Scientist: The target is a putative antitoxin from Taylorella asinigenitalis: MSKFAKYRRFDMSDFIETEEDVVDYLNNALNENDVSFLAHALGVIAKSKGMTEISKKSGLSREALYKALREGAEPRFSTIASVLSALGFKISLNRVS

The starting binder is a nanobody: QVQLQESGGGLVQAGGSLRLSCAASRSGFSIYILNWYRQPPGMQRELVATIGFTGKTYYADSVKGRFTISRDRARNTVYLQMNSLKPEDTGVYYCNAYRELVFEGKYLDYWGQGTQVTVSS

A model of the two together, with the target as the first chain:
Amino acid sequence: MSKFAKYRRFDMSDFIETEEDVVDYLNNALNENDVSFLAHALGVIAKSKGMTEISKKSGLSREALYKALREGAEPRFSTIASVLSALGFKISLNRVS
Amino acid sequence: QVQLQESGGGLVQAGGSLRLSCAASRSGFSIYILNWYRQPPGMQRELVATIGFTGKTYYADSVKGRFTISRDRARNTVYLQMNSLKPEDTGVYYCNAYRELVFEGKYLDYWGQGTQVTVSS
């Protein structure tokens, strides 16, 4: 039925296929200037890459990752940095001129 | 809570054009999947166009080549440019924004109130 008649609703993963897509998504979330949106975006990416692998690489338990990246979370920067590093990203600053 | 407000609907003759706009009332818009749906008279609501947060687009076959979805991130607005309109395009057009609640298997889902598009022959 029914919720979309004949058309399926797209999943977030339908739009995250390449590393460029990952970077774009994370930057879109960062531009919202709200850490909870960044946590959400990290959660989407971490789930797609595999929570067990991210847990291993970040040094955070799976439970800690779920808590830090669930809807409405405001994780510590150290947690954000650990997850980004586990995903293969480095944090850098660009001057806005 | 995201509040969505459509505008730009109206009465237009077949072959004409309209541009629908949907403005969001708060931040976070950039991480949502954005859609236009329509409900023809007496029929179920149907998907018309989708734009992802990376800018990828998808269209229903019935509108492909005639309609264009786009977004302006700075203004938190999504557009539907509708060209070569046909009477079959008549209906209430709804803006929709949604995303997955990643670890809950649910969606966060917002709908506008709709804007009427009537295409006369």

Numbering is sequential along each chain, not by an antibody scheme. Where is the site?

Colleague: Binder CDR1 lies by target Tyr25, Glu32 and Phe37, and CDR2 covers target Phe10, Met12 and Phe15. CDR3 stretches from target Arg9 to the helical surface around Gly43 and Tyr66. Every structure and binding effect here is computed, not measured.

Scientist: Take the binder mutant Thr50Ile + Tyr58Trp + Tyr98Phe. Thr50 touches target Phe10, Tyr58 touches Phe10 and Phe15, and Tyr98 lies against Arg9, hydrogen-bonding to the Phe10 backbone. True or false: this favors predicted binding over the starting baseline.

Colleague: False; it is predicted to disfavor binding. Ile50 reaches both target phenylalanines, but Trp58 has no steady partner, and Phe98, lacking a hydroxyl, loses the hydrogen bond and shifts to target Arg8. Either loss could contribute.

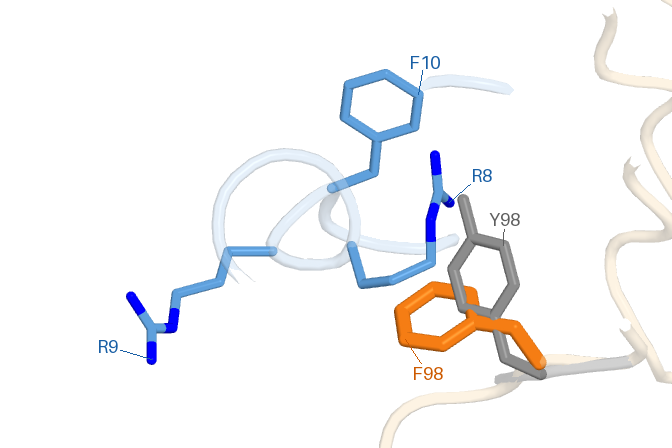
Tyr98Phe beside target Arg8, Arg9 and Phe10, with the old side chain gray, the new one orange and target residues blue. These views use one predicted model apiece and draw its polar contacts as dashes; the description keeps to bonds found in a majority of the models.

Scientist: In Ile33Val + Gly52Val + Leu101Arg, Ile33 starts against target Met12 and Phe15, Gly52 grazes Phe15, and Leu101 rests on Glu71. Is it true that this mutant is expected to bind more poorly?

Colleague: No, predicted binding is comparable. Val33 gives up target Phe15 while Val52 picks it up, perhaps an even trade. Arg101 lies against Glu71 without forming a salt bridge.

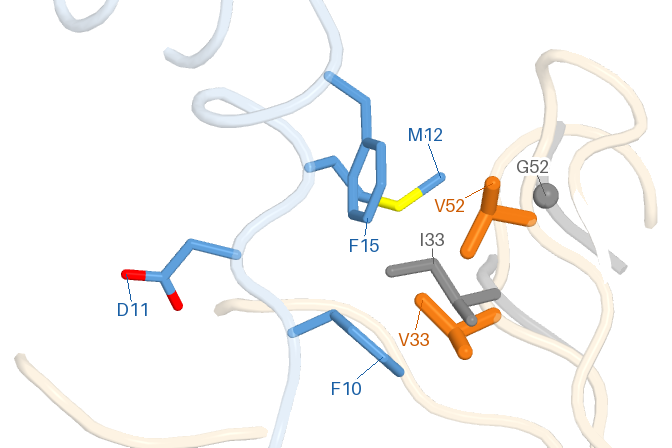
Ile33Val and Gly52Val near target Met12 and Phe15.

Scientist: Does Ser30Asn + Gly52Tyr + Asp109Ala reduce predicted affinity? Ser30 hydrogen-bonds to target Glu32 through backbone and side chain, Gly52 skims Phe15, and Asp109 forms a salt bridge with Arg9.

Colleague: Yes, modelled affinity decreases. Asn30 keeps only the side-chain bond, and Ala109 cannot pair with target Arg9. Tyr52 meets Phe15, but binder Thr50, Lys56 and Tyr58 lose packing, possibly crowded by its ring.

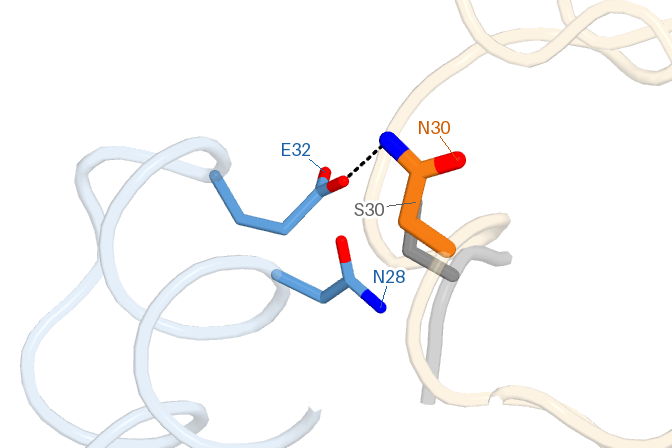
Ser30Asn with target Asn28 and Glu32.

Scientist: Would Gly28Ser + Phe29Leu + Tyr58Lys likely compromise the binder's hold? Gly28's backbone bonds to target Glu32, Phe29 brushes that residue, and Tyr58 covers Phe10 and Phe15.

Colleague: Unlikely; the predicted hold stays about the same. Ser28 bonds to target Glu32, and Leu29 has no lasting contact. Lys58 touches both phenylalanines, so its hydrocarbon stem can apparently stand in for a ring.

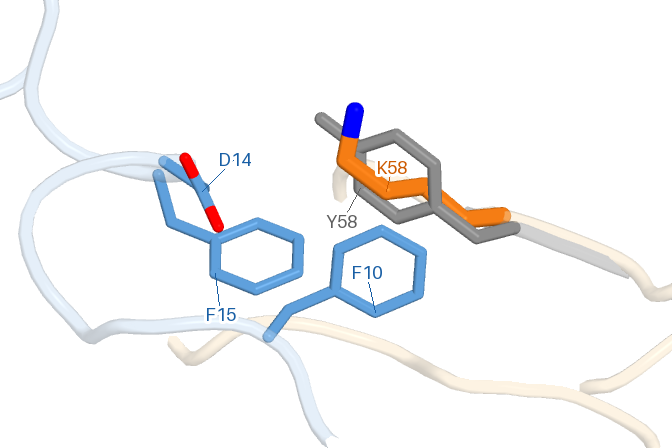
Tyr58Lys beside target Phe10, Asp14 and Phe15.

Scientist: Is Phe29Trp + Tyr98Asp + Phe103Ile expected to keep, gain or lose binding? Phe29 grazes target Glu32, Tyr98 meets Arg9 and Phe10, and Phe103 nestles among Gly43, Met51, Tyr66, Leu69 and Arg70.

Colleague: It is expected to keep it. Trp29 stays peripheral, and the smaller Ile103 lets go of target Gly43 and Met51. Asp98 forms a salt bridge with Arg9, which may compensate.

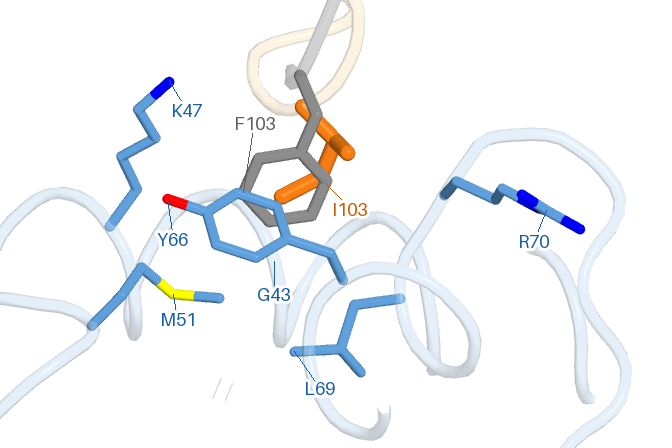
Phe103Ile among target Gly43, Met51, Tyr66, Leu69 and Arg70.

Scientist: Is Gly28Ser + Gly52Lys + Asp109Asn worth synthesizing for tighter binding? Gly28 bonds to target Glu32, Gly52 sits at the edge of Phe15, and Asp109 pairs with Arg9.

Colleague: No, it is predicted to bind far worse, and no reliable complex emerges. Gly28Ser is tolerated in the earlier mutant, so I suspect a long, charged Lys52 in a tight space, or the lost charge at 109.

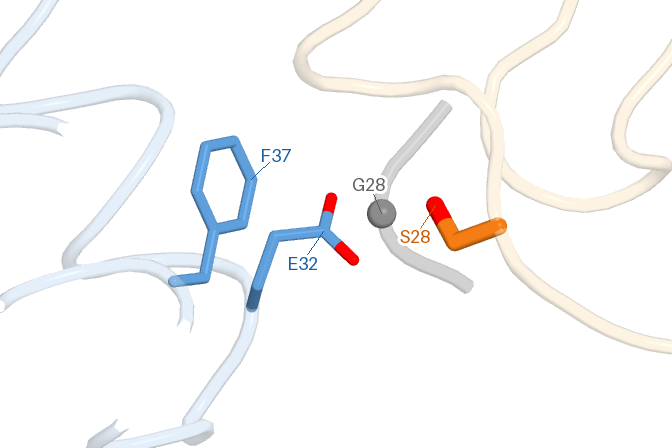
Gly28Ser near target Glu32 and Phe37.

Scientist: Consider Ile33Tyr + Asn96Pro + Tyr98Thr. Ile33 touches target Met12 and Phe15, Asn96 has no steady partner, and Tyr98 meets Arg9 and Phe10. True or false: this favors predicted binding.

Colleague: False; predicted binding falls sharply, and the binder's placement is uncertain. Proline might distort the base of CDR3, or Tyr33 might overfill its space, but there are no dependable contacts to judge by.

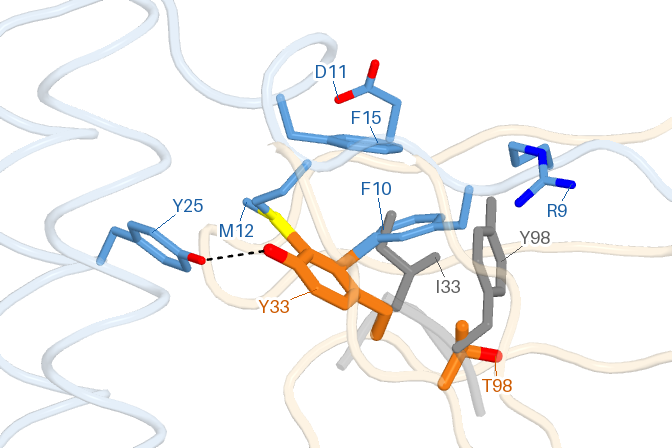
Ile33Tyr and Tyr98Thr near target Arg9, Phe10, Met12 and Phe15.

Scientist: Ile31, in CDR1, lies against target Tyr25, Ala29, Phe37 and His40. Am I correct that Ile31Pro alone would be predicted to bind more poorly?

Colleague: Yes, it is predicted weaker. Pro31 retains only target Phe37, and binder Gly28 and Ser30 lose their backbone bonds to Glu32. Proline's short reach and constrained backbone probably suit this loop poorly.

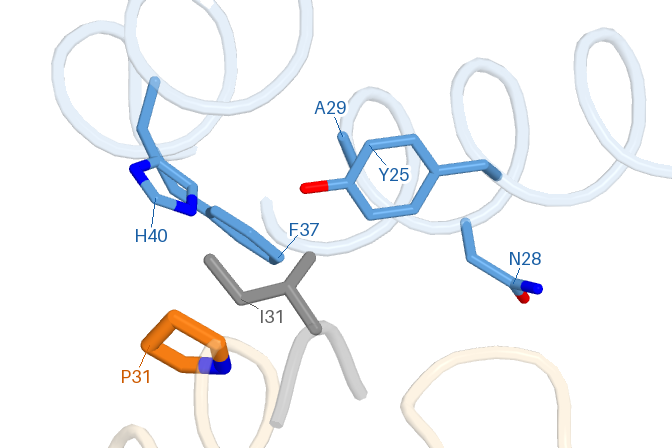
Ile31Pro among target Tyr25, Ala29, Phe37 and His40.

Scientist: Leu101, in CDR3, rests on target Glu71. Does Leu101Ile reduce predicted affinity?

Colleague: No, computed affinity increases, so this becomes the baseline. Ile101 still touches target Glu71, and binder Lys56 even loses its salt bridge to Asp21, so the contacts don't explain the gain. Branching near the backbone might steady the loop.

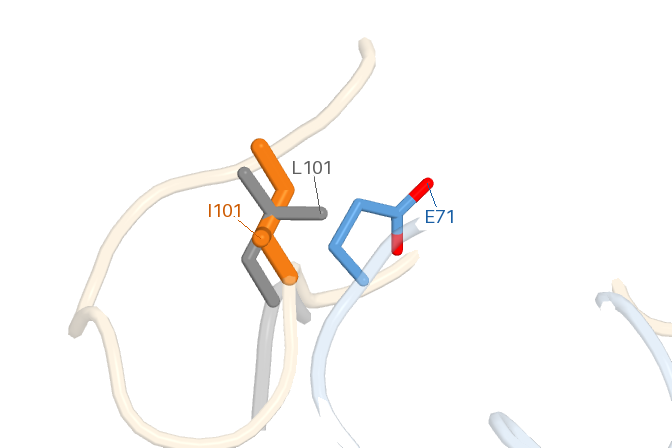
Leu101Ile beside target Glu71.

Scientist: Would Phe53Gly + Asn96Gly + Phe103Tyr compromise that baseline's hold? Phe53 touches target Met12, Phe15, Ile16 and Tyr25 and bonds to Asn28 through its backbone. Asn96 now bonds to Arg9, and Phe103 fills the patch around Met51 and Tyr66.

Colleague: Yes, the predicted hold weakens greatly, with no trustworthy arrangement. The glycines remove contacting side chains and may loosen their loops, while Tyr103 brings a hydroxyl to a largely nonpolar patch. Their effects can't be separated.

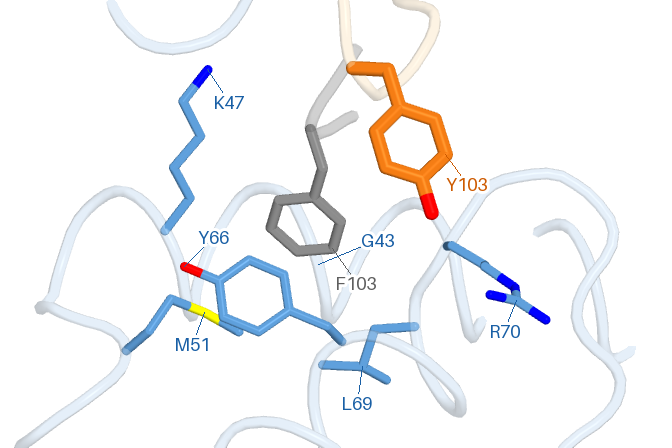
Phe103Tyr laid onto the earlier design's pose, near target Met51, Tyr66 and Leu69.

Scientist: Should Ile31Lys + Tyr58Lys + Glu100Ser keep, gain or lose binding? Ile31 lies among target Tyr25, Asn28, Ala29, Phe37 and His40, and Tyr58 covers Phe10 and Phe15. Glu100 touches Met12, close to Asp11.

Colleague: It is predicted to gain, and all three substitutions join the baseline. Lys31 keeps target Phe37, touches Glu32 and forms a salt bridge with Asp34. Lys58 preserves the packing, and Ser100 replaces a like-charge encounter with a hydrogen bond to Asp11. A better match to these acidic residues plausibly helps, though no substitution is isolated.

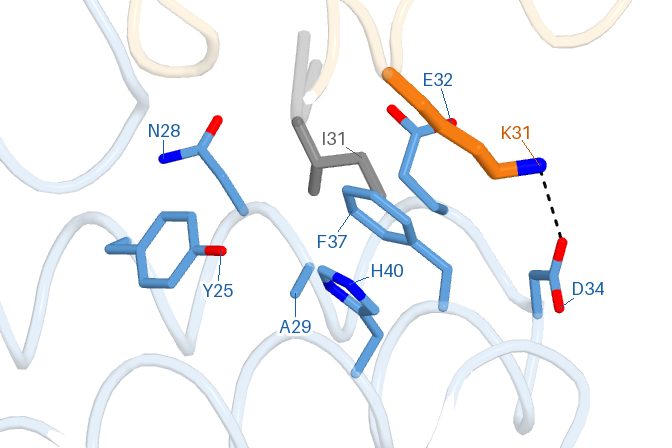
Ile31Lys near target Glu32, Asp34 and Phe37.

Scientist: Is Lys31Arg + Ile101Leu + Val102Thr worth making? Lys31 pairs with target Asp34, and Ile101 touches Glu71. Val102 lies against His40, Gly43, Val44 and Lys47, its backbone bonding to His40.

Colleague: No, it is expected to bind worse, even though Arg31 pairs with both target Glu32 and Asp34. Thr102 hydrogen-bonds to His40 and Lys47 but packs less, as does binder Phe53. Undoing the favorable Leu101Ile may account for some of the decline.

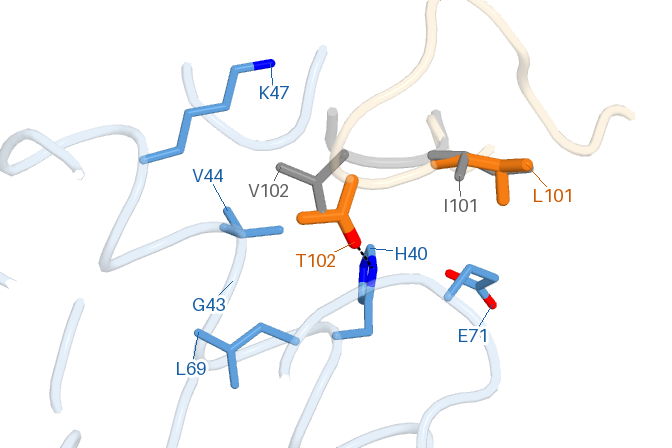
Val102Thr and Ile101Leu near target His40, Gly43, Val44, Lys47 and Glu71.

Scientist: Ser100Thr + Ile101Pro + Phe103Leu is all in CDR3. Ser100 bonds to target Asp11, Ile101 touches Glu71, and Phe103 meets Gly43, Lys47, Met51, Tyr66 and Leu69. True or false: this favors predicted binding.

Colleague: False; the prediction is weaker binding. Thr100 loses the hydrogen bond, Pro101 only skims target Glu71, and Leu103 misses Gly43 and Leu69. The loop seems to fit less snugly overall.

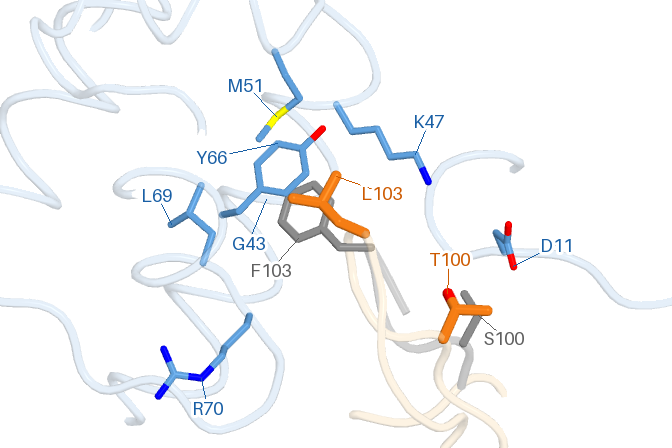
Phe103Leu and Ser100Thr near target Asp11, Met51, Tyr66 and Leu69.

Scientist: Ser30 bonds to target Glu32, binder Tyr32 brushes Met12, and Phe53 now spreads over Met12, Tyr25, Asn28, Ala29, Glu32 and Phe37. Is Ser30Ala + Tyr32Trp + Phe53Asn expected to bind more poorly?

Colleague: Yes, predicted binding is much poorer. Ala30 loses the hydrogen bond, Trp32 finds no partner, and binder Lys31 packs less. Asn53 keeps target Met12 and Tyr25, with a backbone bond to Asn28. A disturbed CDR1 could contribute, but the cause isn't isolated.

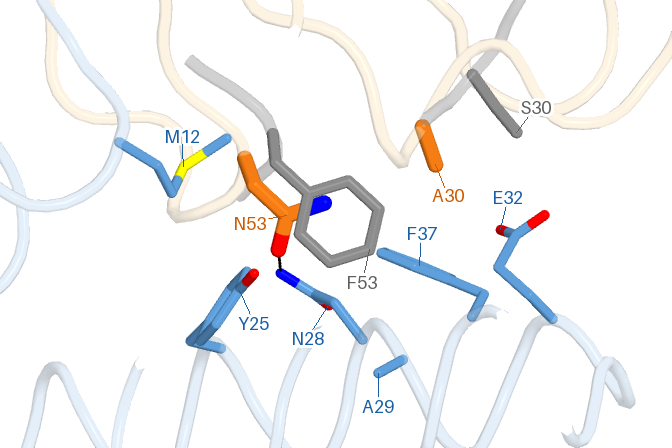
Phe53Asn and Ser30Ala near target Met12, Tyr25, Asn28 and Glu32.

Scientist: Does Lys58Arg + Asn96Ile + Ser100Gly reduce predicted affinity? Lys58 lies on target Phe10 and Phe15, Asn96 grazes Arg9, and Ser100 bonds to Asp11.

Colleague: Yes, computed affinity drops steeply, without a credible bound structure. Gly100 has no hydroxyl to offer target Asp11. Asn96 may also support CDR3's shape, since its replacement again accompanies a large loss, though always alongside other substitutions.

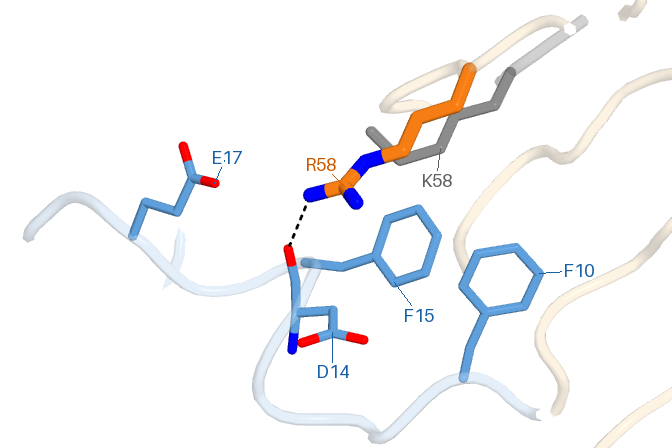
Lys58Arg near target Phe10, Asp14, Phe15 and Glu17.

Scientist: Would Gly28Ser + Gly52Ser + Phe53Asn compromise the hold? Gly28 now lacks a steady partner, Gly52 skims target Phe15, and Phe53 spans the surface from Met12 to Phe37.

Colleague: Unlikely; the predicted hold tightens, making this the baseline. Ser28 has no lasting contact, Ser52 settles against target Phe15, and Asn53 touches just Met12 and Tyr25. Binder Ser30 gains a backbone bond to target Asn28. Perhaps these smaller CDR2 side chains fit well together. Phe53Asn also appears in a much weaker mutant, so its neighbors seem to matter.

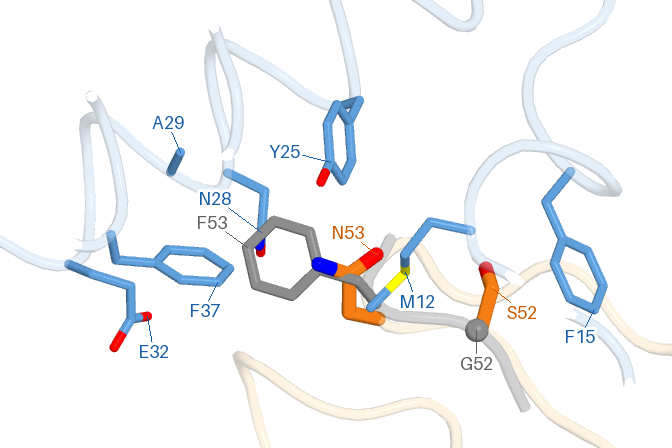
Phe53Asn and Gly52Ser near target Met12, Phe15 and Tyr25.

Scientist: Should Ile101Lys + Val102Asn + Leu108Asn keep, gain or lose binding? Ile101 touches target Glu71, Val102 lies along His40, Gly43, Val44 and Lys47, and Leu108 has no steady partner.

Colleague: It is predicted to keep it, leaving the baseline unchanged. Lys101 touches target Glu71 without a salt bridge, and Asn108 stays unengaged. Asn102 bonds to the His40 and Leu69 backbones, perhaps offsetting lost packing on Val44 and Lys47.

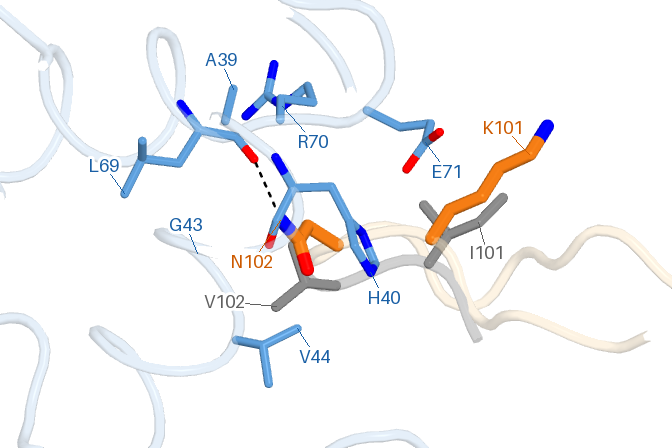
Val102Asn and Ile101Lys near target His40, Gly43, Leu69 and Glu71.

Scientist: Which design is best overall?

Colleague: It carries Gly28Ser + Ile31Lys + Gly52Ser + Phe53Asn + Tyr58Lys + Glu100Ser + Leu101Ile, has a confidently modelled interface, and is predicted to bind far better than the start: QVQLQESGGGLVQAGGSLRLSCAASRSSFSKYILNWYRQPPGMQRELVATISNTGKTKYADSVKGRFTISRDRARNTVYLQMNSLKPEDTGVYYCNAYRSIVFEGKYLDYWGQGTQVTVSS

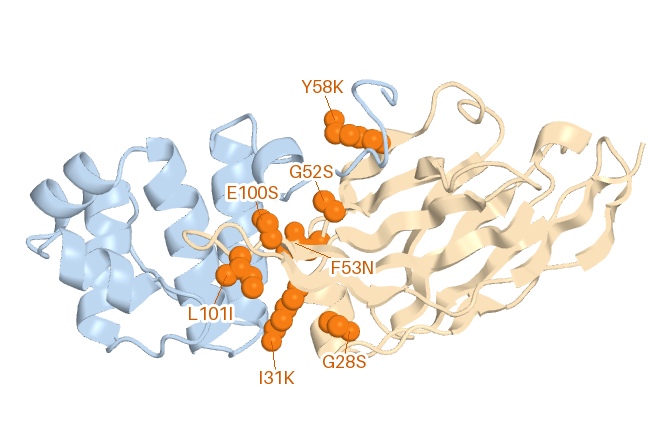
The final complex, with the target pale blue, the binder pale orange and the side chains that differ from the start as orange spheres.

Scientist: What does this target want from a binder?

Colleague: The predictions favor nonpolar cover for target Phe10, Met12 and Phe15, supplied by binder Ile33, Thr50 and Lys58's stem, with small Ser52 alongside. Binder Val102 and Phe103 cover the patch from His40 to Leu69, though some replacements are tolerated, and isoleucine beats leucine at 101.

Around that packing, they favor complementary polar partners: binder Ser30 for target Glu32, Lys31 for Asp34, Lys56 for Asp21, Arg99 for Glu71, Ser100 for Asp11 and Asp109 for Arg9.

They argue against proline at binder position 31. More tentatively, because these substitutions come in groups, they discourage tyrosine or lysine at 52, replacing Asn96, and removing the charge at 109.